Interviewer: The target is a carboxypeptidase-like regulatory domain-containing protein from Streptomycetaceae, possibly just one domain of it.

Target sequence: MHVNPPKHWGKYAGTVLGADDAGGTAPLAGATVRLDAKTSSHTLTTAEDGTFALWLDARDAPLTVTVTKDGYQPATAKVKIEKGETTIGDFTLKKAP

Starting nanobody, numbered sequentially along the chain: EVQLVESGGGLVEAGGSLRLSCVASGLTSSINRMAWFRQVPGQEREFVSHISWSAGNTYYADSVKGRFTISRDNAKNAMYLQMNELKPDDTAVYYCAAGTYRYGRSIKASNFEFWGQGTQVTVSS

The predicted pose of the binder on its target:
């Protein structure tokens, strides 16, 4: 069965790390990645290696991306997506004071 | 000006391992990210792996995930690609690339400003 992805879609993918107070970092599993686009919203959870990915309509960009995890300070970014391309979303969360 | 020099390529049997190195020199403080691409004659350069330079976040093409590991040594201005469980389909010229975010954050080859000359990896069956 062959289904081509929609022509106007792009991939948003990346890795979330958690930083400790000593400057070390490690993949942060179980973090919430919220993607708010023009007409849609998506919620992803990072895998054990800290990764996430989603294909979405590039015309619905830019995205506002919010990354959260209990015990960490949230991070946010505004991101453009290009059709047919992968755009990298890398985040490092600092521990909450 | 940034200059990139790859090394570590060679001939290896399927299932084997190789470690590629890329050493950066010049105005390296302007670099935000580095990546490995590979190219088979007659085809476009294919993305392999990406690392953000200061924070160390990594990303891998699906075809290499679990087999390849990208890493960096900021003190040596070096990036590495550990390639395990090599397959004949991994045969290519491997290029080190570096960039700023001037052309965006996508992993397409045209978004990277600096390139090495490449190192050949050949995986025999």
């Amino acid at each position: 069965m062959h289904v081509n992805p929609p022509k106007h879609w792009g991939k948003y993918a990346g890795t979330v790390l958690g930083a400790d107070d000593a400057g070390g970092t490690a993949p942060l599993a179980g973090a919430t990645v919220r993607l708010d686009a023009k007409t849609s919203s998506h919620t992803l959870t990072t895998a054990e290696d800290g990764t996430f990915a989603l294909w979405l309509d590039a015309r619905d960009a830019p995205l506002t991306v919010t990354v959260t995890k209990d015990g960490y300070q949230p991070a946010t970014a505004k991101v453009k997506i290009e059709k047919g391309e992968t755009t990298i979303g890398d985040f490092t969360l600092k521990k909450a004071p | 000006e940034v200059q990139l020099v790859e090394s570590g390529g060679g001939l290896v049997e399927a299932g084997g391992s190789l470690r590629l190195s890329c050493v950066a020199s010049g105005l390296t403080s302007s670099i935000n990210r580095m990546a490995w691409f590979r190219q088979v004659p007659g085809q476009e350069r294919e993305f392999v792996s990406h690392i953000s330079w200061s924070a160390g976040n990594t990303y891998y093409a699906d075809s290499v995930k679990g087999r390849f590991t990208i890493s960096r040594d900021n003190a040596k201005n070096a990036m590495y690609l550990q390639m395990n469980e090599l397959k004949p389909d991994d045969t290519a010229v491997y290029y080190c690339a570096a960039g700023t975010y001037r052309y965006g954050r996508s992993i397409k080859a045209s978004n990277f400003e600096f390139w090495g000359q490449g190192t050949q990896v050949t995986v025999s069956s």

Designer: Every structure and binding outcome here is a prediction from modelling, and none is a measurement.

Interviewer: In the binder, CDR2's Ser52 grazes the target's Asp90, while Tyr59 hydrogen-bonds to its Lys11 and rests against Ala13, Thr86 and Ile88. CDR3's Ile107 also meets Thr86 and Ile88. How would binding shift with S52D+Y59E+I107F?

Designer: It would probably weaken sharply, and no reliable pose emerges. Plausibly, Asp52 repels the target's Asp90, and glutamate is a poor replacement for a ring covering nonpolar surface.

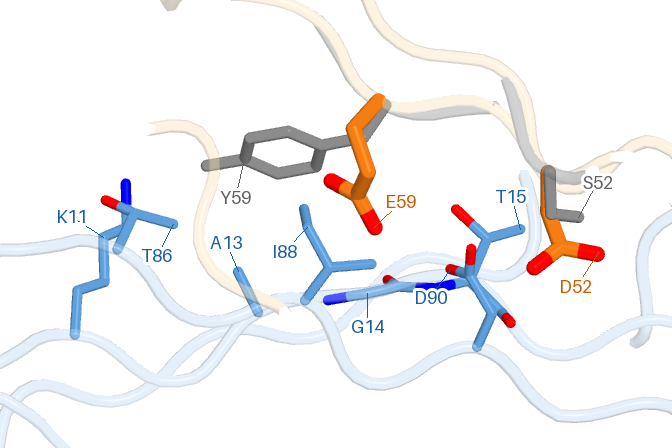
Y59E and S52D near target Lys11, Ile88 and Asp90, with old side chains gray, new ones orange and target residues blue. The close-ups each come from a single predicted structure, whose polar contacts are dashed; the text goes by what most predictions agree on, which may be fewer bonds.

Interviewer: Is G56N+Y59N+R105Y something I'd regret ordering? Besides Tyr59, it replaces Gly56, which has no steady contact, and CDR3's Arg105, which bonds backbone to backbone with the target's Ile88.

Designer: Probably; predicted binding gets much worse, without a dependable pose. Losing the Tyr59 ring is again a suspect, though not the only one.

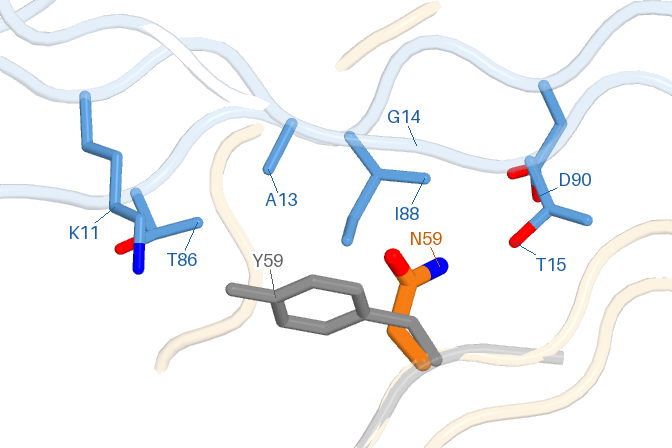
Y59N near target Lys11, Ala13 and Ile88.

Interviewer: Consider A55G+N111G+E113D. Ala55 in CDR2 brushes the target's Leu17, Thr25 and Thr92, and the two CDR3 residues make no lasting contact. Does it raise, lower or preserve binding?

Designer: It lowers predicted binding greatly, leaving the placement uncertain. Contacts don't explain this, but two new glycines might loosen the loops.

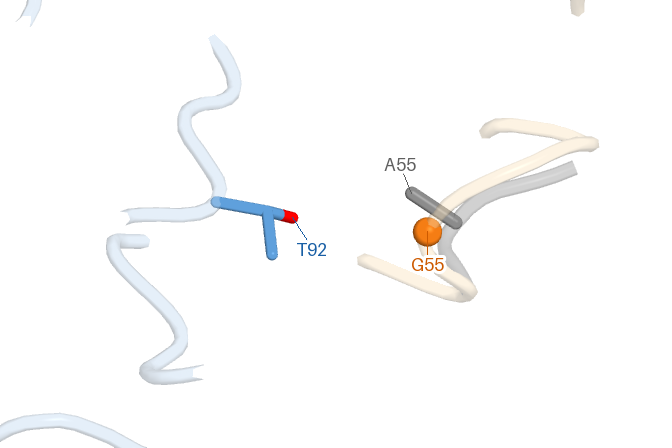
A55G beside target Thr92.

Interviewer: How would binding shift with A55Q+R105S+I107V? Ala55 touches lightly, while Arg105 and Ile107 form backbone hydrogen bonds with the target's Ile88 and Thr86, respectively.

Designer: It would likely weaken. Gln55 stays peripheral, both backbone bonds disappear, and Val107 keeps only the packing against the target's Ile88. CDR3 seems to sit less snugly along that strand.

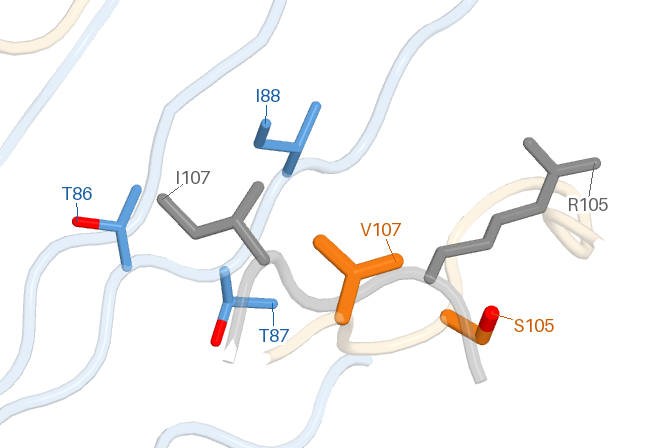
I107V and R105S beside target Thr86, Thr87 and Ile88.

Interviewer: Would I regret N57F+Y59V+K108F? Along with Tyr59, it replaces CDR2's Asn57, bonded to the target's Thr15 backbone and lying against Leu17 and Asp90, and CDR3's Lys108, salt-bridged to the target's Glu82.

Designer: Probably; expected binding falls steeply, and the pose is unresolved. None of these nonpolar side chains can supply the old polar bonds.

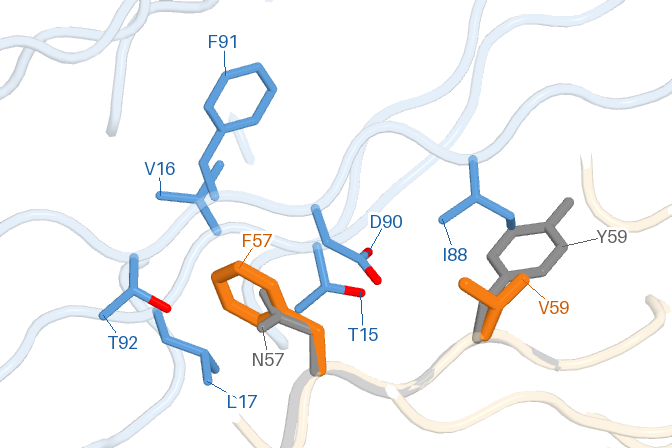
N57F and Y59V near target Thr15, Leu17, Ile88 and Asp90.

Interviewer: Consider A55R+N57Y+R105K. Ala55 skims the target's Leu17, and Asn57 and Arg105 bond to its backbone at Thr15 and Ile88. Does binding rise, fall or hold?

Designer: It is predicted to fall. Tyr57 lies against the target's Thr15 and Leu17, but both hydrogen bonds go, and Arg55 adds little. New contacts, including a bridge from binder Asp62 to target Lys11, apparently don't compensate.

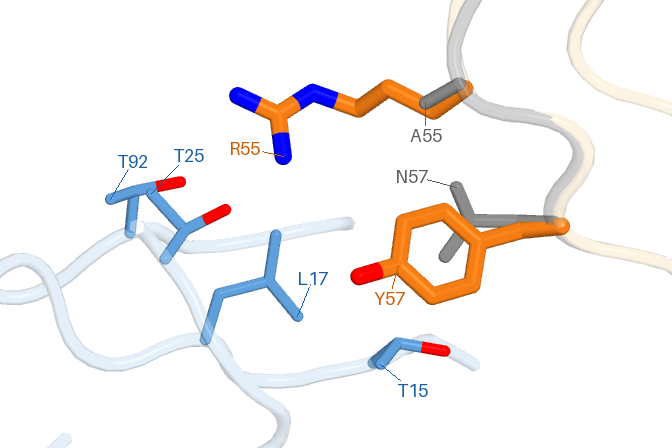
N57Y and A55R near target Thr15, Leu17, Thr25 and Thr92.

Interviewer: How would binding respond to G56D+R105K+I107W? Gly56 is free, while the other two hold the target's Thr86–Ile88 stretch.

Designer: It would likely weaken drastically, with no trustworthy pose. Tryptophan may be too bulky where isoleucine fits, although the other substitutions could contribute.

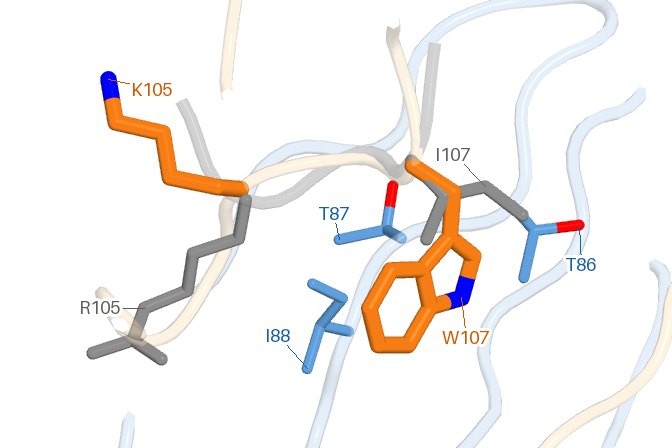
I107W and R105K beside target Thr86, Thr87 and Ile88.

Interviewer: Is T58Q+R105W+K108N one I'd regret? CDR2's Thr58 bonds through its backbone to the target's Thr15, Arg105 to its Ile88, and Lys108 pairs with its Glu82.

Designer: Probably; modelled binding is far worse, and the complex is ill-defined. Asparagine gives up the charge pairing, and tryptophan might crowd the strand.

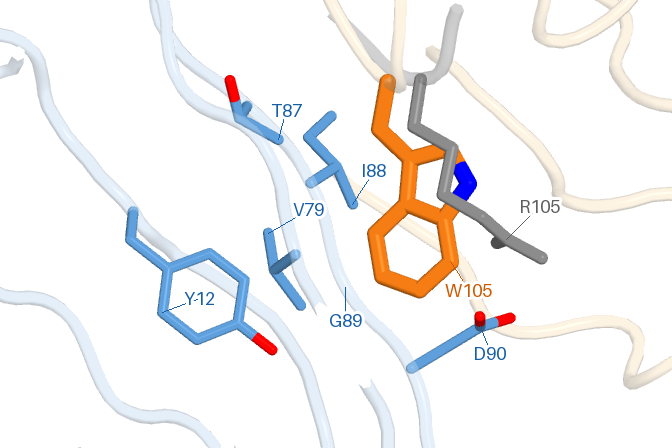
R105W near target Val79, Thr87 and Ile88.

Interviewer: Consider A55G+S106A+K108R. Ala55 makes only glancing contact, while Ser106 and Lys108 both engage the target's Glu82. Is binding raised, lowered or preserved?

Designer: Lowered heavily in the prediction, with no settled pose. Alanine lacks serine's hydroxyl, and glycine may again loosen CDR2. Keeping a positive charge at 108 doesn't rescue this mutant.

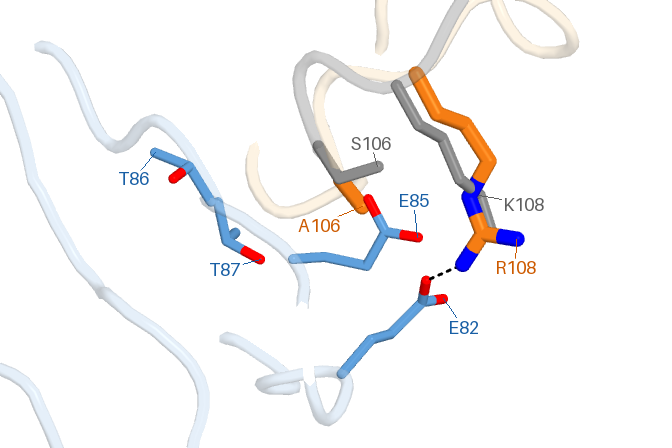
S106A and K108R near target Glu82 and Glu85.

Interviewer: How would binding shift with S52R+T58V+G104S? Ser52 just reaches the target's Asp90, Thr58 has its backbone bond to target Thr15, and CDR3's Gly104 has no steady partner.

Designer: It would probably strengthen, so this becomes the parent sequence. Arg52 hydrogen-bonds to the backbone of the target's Asp90, Val58 retains its backbone bond, and Ser104 grazes the target's Glu82. A long, positive side chain plausibly suits the Asp90 region, though its contribution isn't isolated. The gain comes despite Lys108 losing its salt bridge.

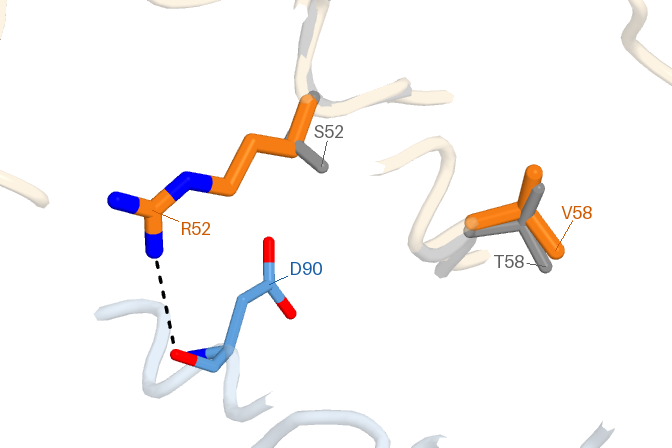
T58V and S52R, with target Asp90.

Interviewer: Would I regret R52K+R105G+S106T? Arg52 and Arg105 bond to the target's backbone at Asp90 and Ile88, and Ser106 now only skims its Glu82 and Glu85–Thr87.

Designer: Not really; predicted binding is about unchanged, and the parent sequence stays. Lys52 loses the hydrogen bond, but Thr106 gains one to the target's Thr87 and nestles against Glu82 and Glu85, perhaps offsetting it. Gly105 keeps the backbone bond, which evidently needs no arginine side chain.

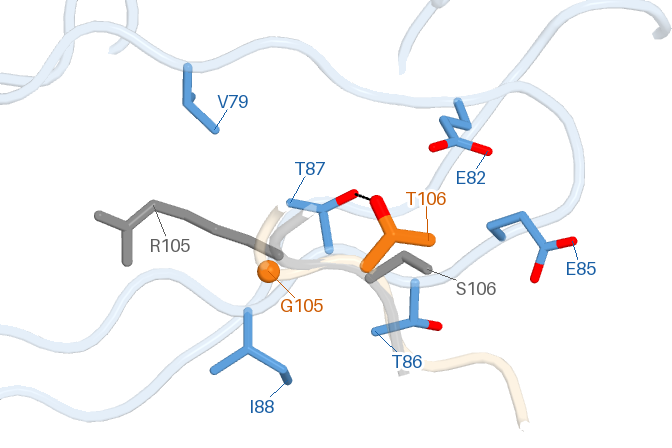
S106T and R105G near target Glu82, Glu85, Thr87 and Ile88.

Interviewer: Consider S104T+S106R+N111D, all at residues lightly touching the target's Glu82. Does it raise, lower or preserve binding?

Designer: It lowers expected binding severely, and no convincing pose remains. Arginine may not fit at 106 despite its favorable charge, and Asp111 could repel the target's Glu82.

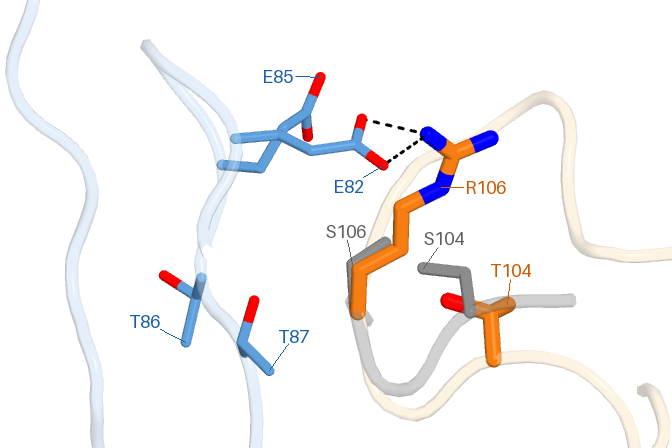
S106R and S104T near target Glu82, Glu85 and Thr87.

Interviewer: How would binding change with N57L+Y59L+S104G? Asn57 now bonds to the target's backbone at Thr15 and Phe91, Tyr59 to its Lys11, and Ser104 brushes its Glu82.

Designer: It would likely weaken. The leucines keep some packing but lose those bonds. The pose moves: Gly104 gains a backbone bond to the target's Ile88, while Val58 releases target Thr15 and framework Lys65 releases target Asp49. Nonpolar bulk alone seems insufficient here.

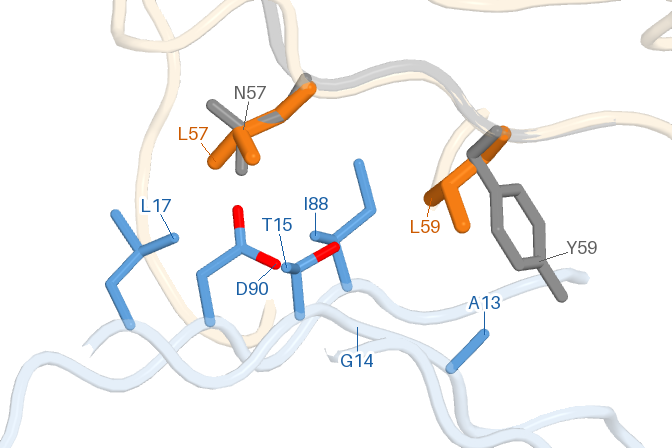
N57L and Y59L near target Ala13, Thr15, Leu17 and Ile88.

Interviewer: Is A55T+R102Q+Y103P something I'd regret? Ala55 skims the target's Leu17, Thr25 and Thr92, and neither CDR3 residue has a steady contact.

Designer: No, it improves predicted binding and becomes the parent sequence. Thr55 remains peripheral, Gln102 stays free, and Pro103 brushes the target's Lys78, Val79, Thr87 and Ile88. Binder Arg52 and Asp62 gain salt bridges to target Asp90 and Lys11, while Tyr59 and Arg105 lose their hydrogen bonds. Proline may help shape CDR3, but that is an inference.

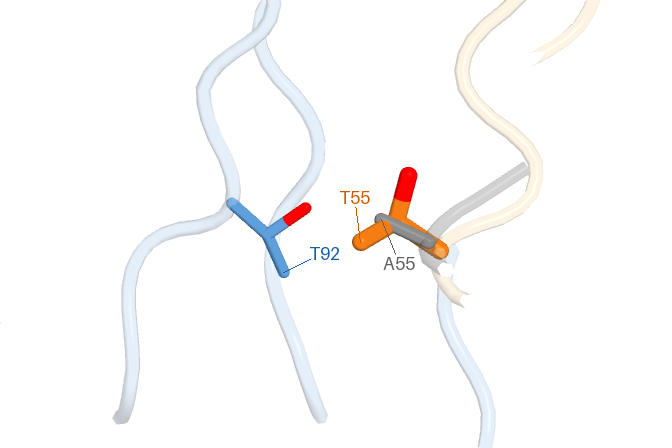
A55T beside target Thr92.

Interviewer: Consider S104A+R105K+I107Q. Ser104 now bonds to the target's Lys80 backbone, Arg105 grazes its Thr87, and Ile107 still sits against its Thr86 and Ile88. Does binding rise, fall or hold?

Designer: It falls a long way in the model. Ala104 loses the hydrogen bond, and Lys105 stays marginal. Gln107 keeps its backbone bond but loses packing against the target's Thr86. Both the hydroxyl and the branched nonpolar side chain may matter.

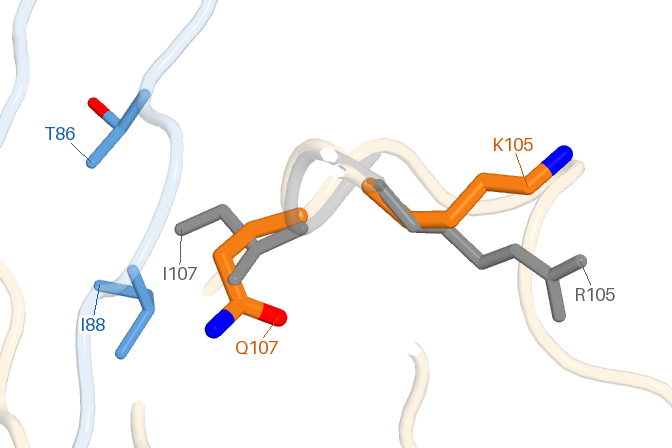
I107Q and R105K beside target Thr86 and Ile88.

Interviewer: How would binding shift with V58H+Y59V+Y101F? Val58 bonds to the target's Thr15, Tyr59 covers its Ala13, Gly14 and Ile88, and CDR3's Tyr101 bonds to its backbone at Ile88 and Asp90.

Designer: It would probably weaken greatly. His58 and Val59 preserve their predecessors' contacts, but Phe101 loses steady contact altogether, and Asn57 and Ser104 each lose a bond. That points to the Tyr101 hydroxyl, without proving it responsible.

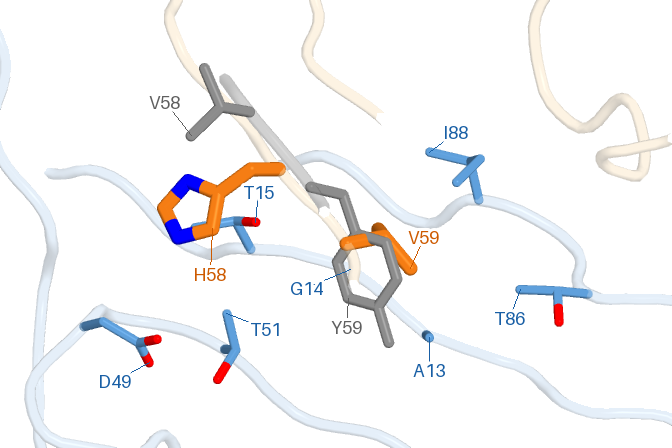
Y59V and V58H near target Ala13, Gly14, Thr15 and Ile88.

Interviewer: Would I regret H50F+P103Q+K108Y? CDR2's His50 touches the target's Ile88 and bonds to its Asp90, Pro103 makes light contact, and Lys108 again bridges to its Glu82.

Designer: Probably; predicted binding is much poorer, with no credible pose. The mutant sacrifices polar partners for two acidic target residues, along with any stiffness from proline.

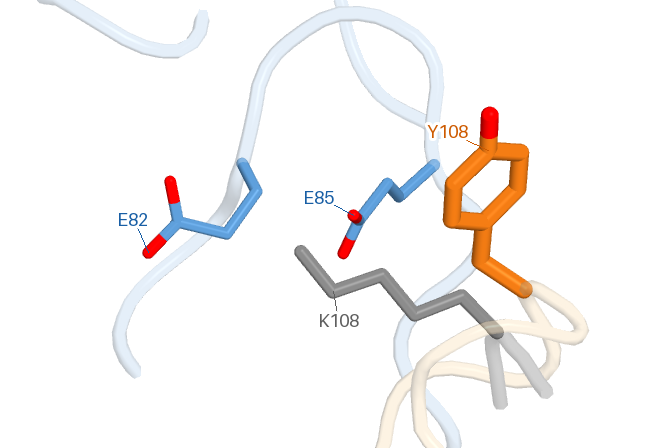
K108Y near target Glu82 and Glu85.

Interviewer: Consider N57S+Y59V+Y101W. Asn57 bonds to the target's Thr15, Phe91 and Thr92, Tyr59 covers its Ala13, Gly14 and Ile88, and Tyr101 bonds to its Ile88 and Asp90. Is binding raised, lowered or preserved?

Designer: Lowered substantially, the model suggests, and the pose shifts. Ser57 merely rests against the target's Thr15, and Val59 hardly makes contact. Trp101 meets the target's Ile88 and Asp90 without hydrogen bonds. Serine is probably too short, and tryptophan cannot mimic the hydroxyl.

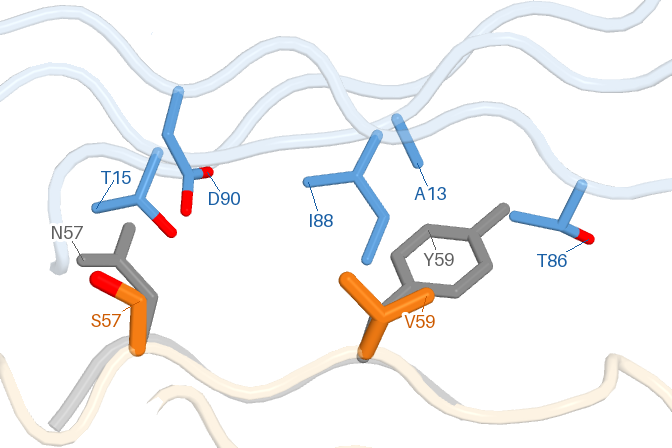
N57S and Y59V near target Ala13, Thr15, Ile88 and Asp90.

Interviewer: How would binding shift with S30D+N32D+F112Y? Neither CDR1's Ser30 and Asn32 nor CDR3's Phe112 steadily touches the target.

Designer: It would probably strengthen, making this the parent sequence. The new residues have no steady contacts either. Binder His50 shifts its packing from target Ile88 to Asp90, and Lys65 loses a hydrogen bond to target Thr51. Those changes don't explain the gain, which may be indirect.

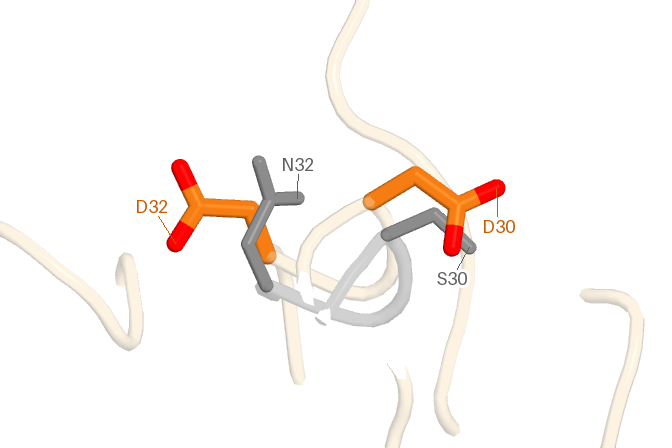
S30D and N32D, with no target residue close enough to be drawn.

Interviewer: Which design comes out best overall?

Designer: That last mutant, with a confidently modelled interface and far better predicted binding than the start. It carries S52R+T58V+G104S, A55T+R102Q+Y103P and S30D+N32D+F112Y.

Final sequence: EVQLVESGGGLVEAGGSLRLSCVASGLTSDIDRMAWFRQVPGQEREFVSHIRWSTGNVYYADSVKGRFTISRDNAKNAMYLQMNELKPDDTAVYYCAAGTYQPSRSIKASNYEFWGQGTQVTVSS

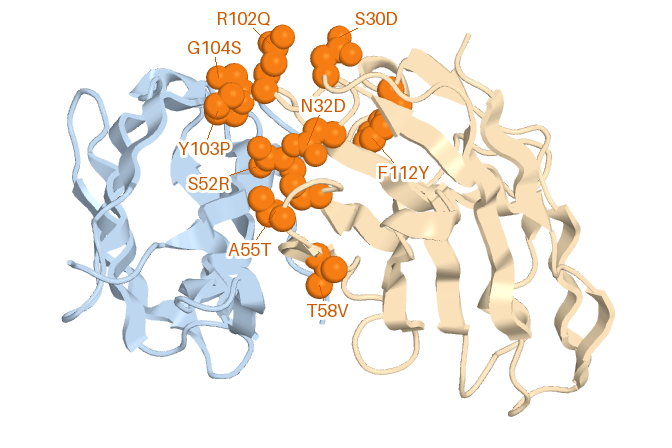
The whole final complex, with the target pale blue, the binder pale orange and side chains differing from the start as orange spheres.

Interviewer: What does this target want from a binder?

Designer: The predictions favor polar partners around its Asp90: binder His50 for a hydrogen bond, Arg52 for a salt bridge, and the Tyr101 hydroxyl for the nearby backbone. They favor the compact amide of Asn57, bonding to target Thr15, Phe91 and Thr92. The target's Ile88 is best covered by the aromatic Tyr59, which also reaches its Lys11, and the branched Ile107, whose backbone pairs with its Thr86.

Small hydroxyl side chains suit binder positions 104 and 106, facing target Lys80 and Glu82. Lysines at 108 and 65 complement target Glu82 and Asp49.

The predictions discourage replacing Asn57, Tyr59, Tyr101, Ile107 or Lys108, and putting an acid at 52, glycine at 55 or a large ring at 105. Every substitution came with others, so these preferences for individual positions remain inferences.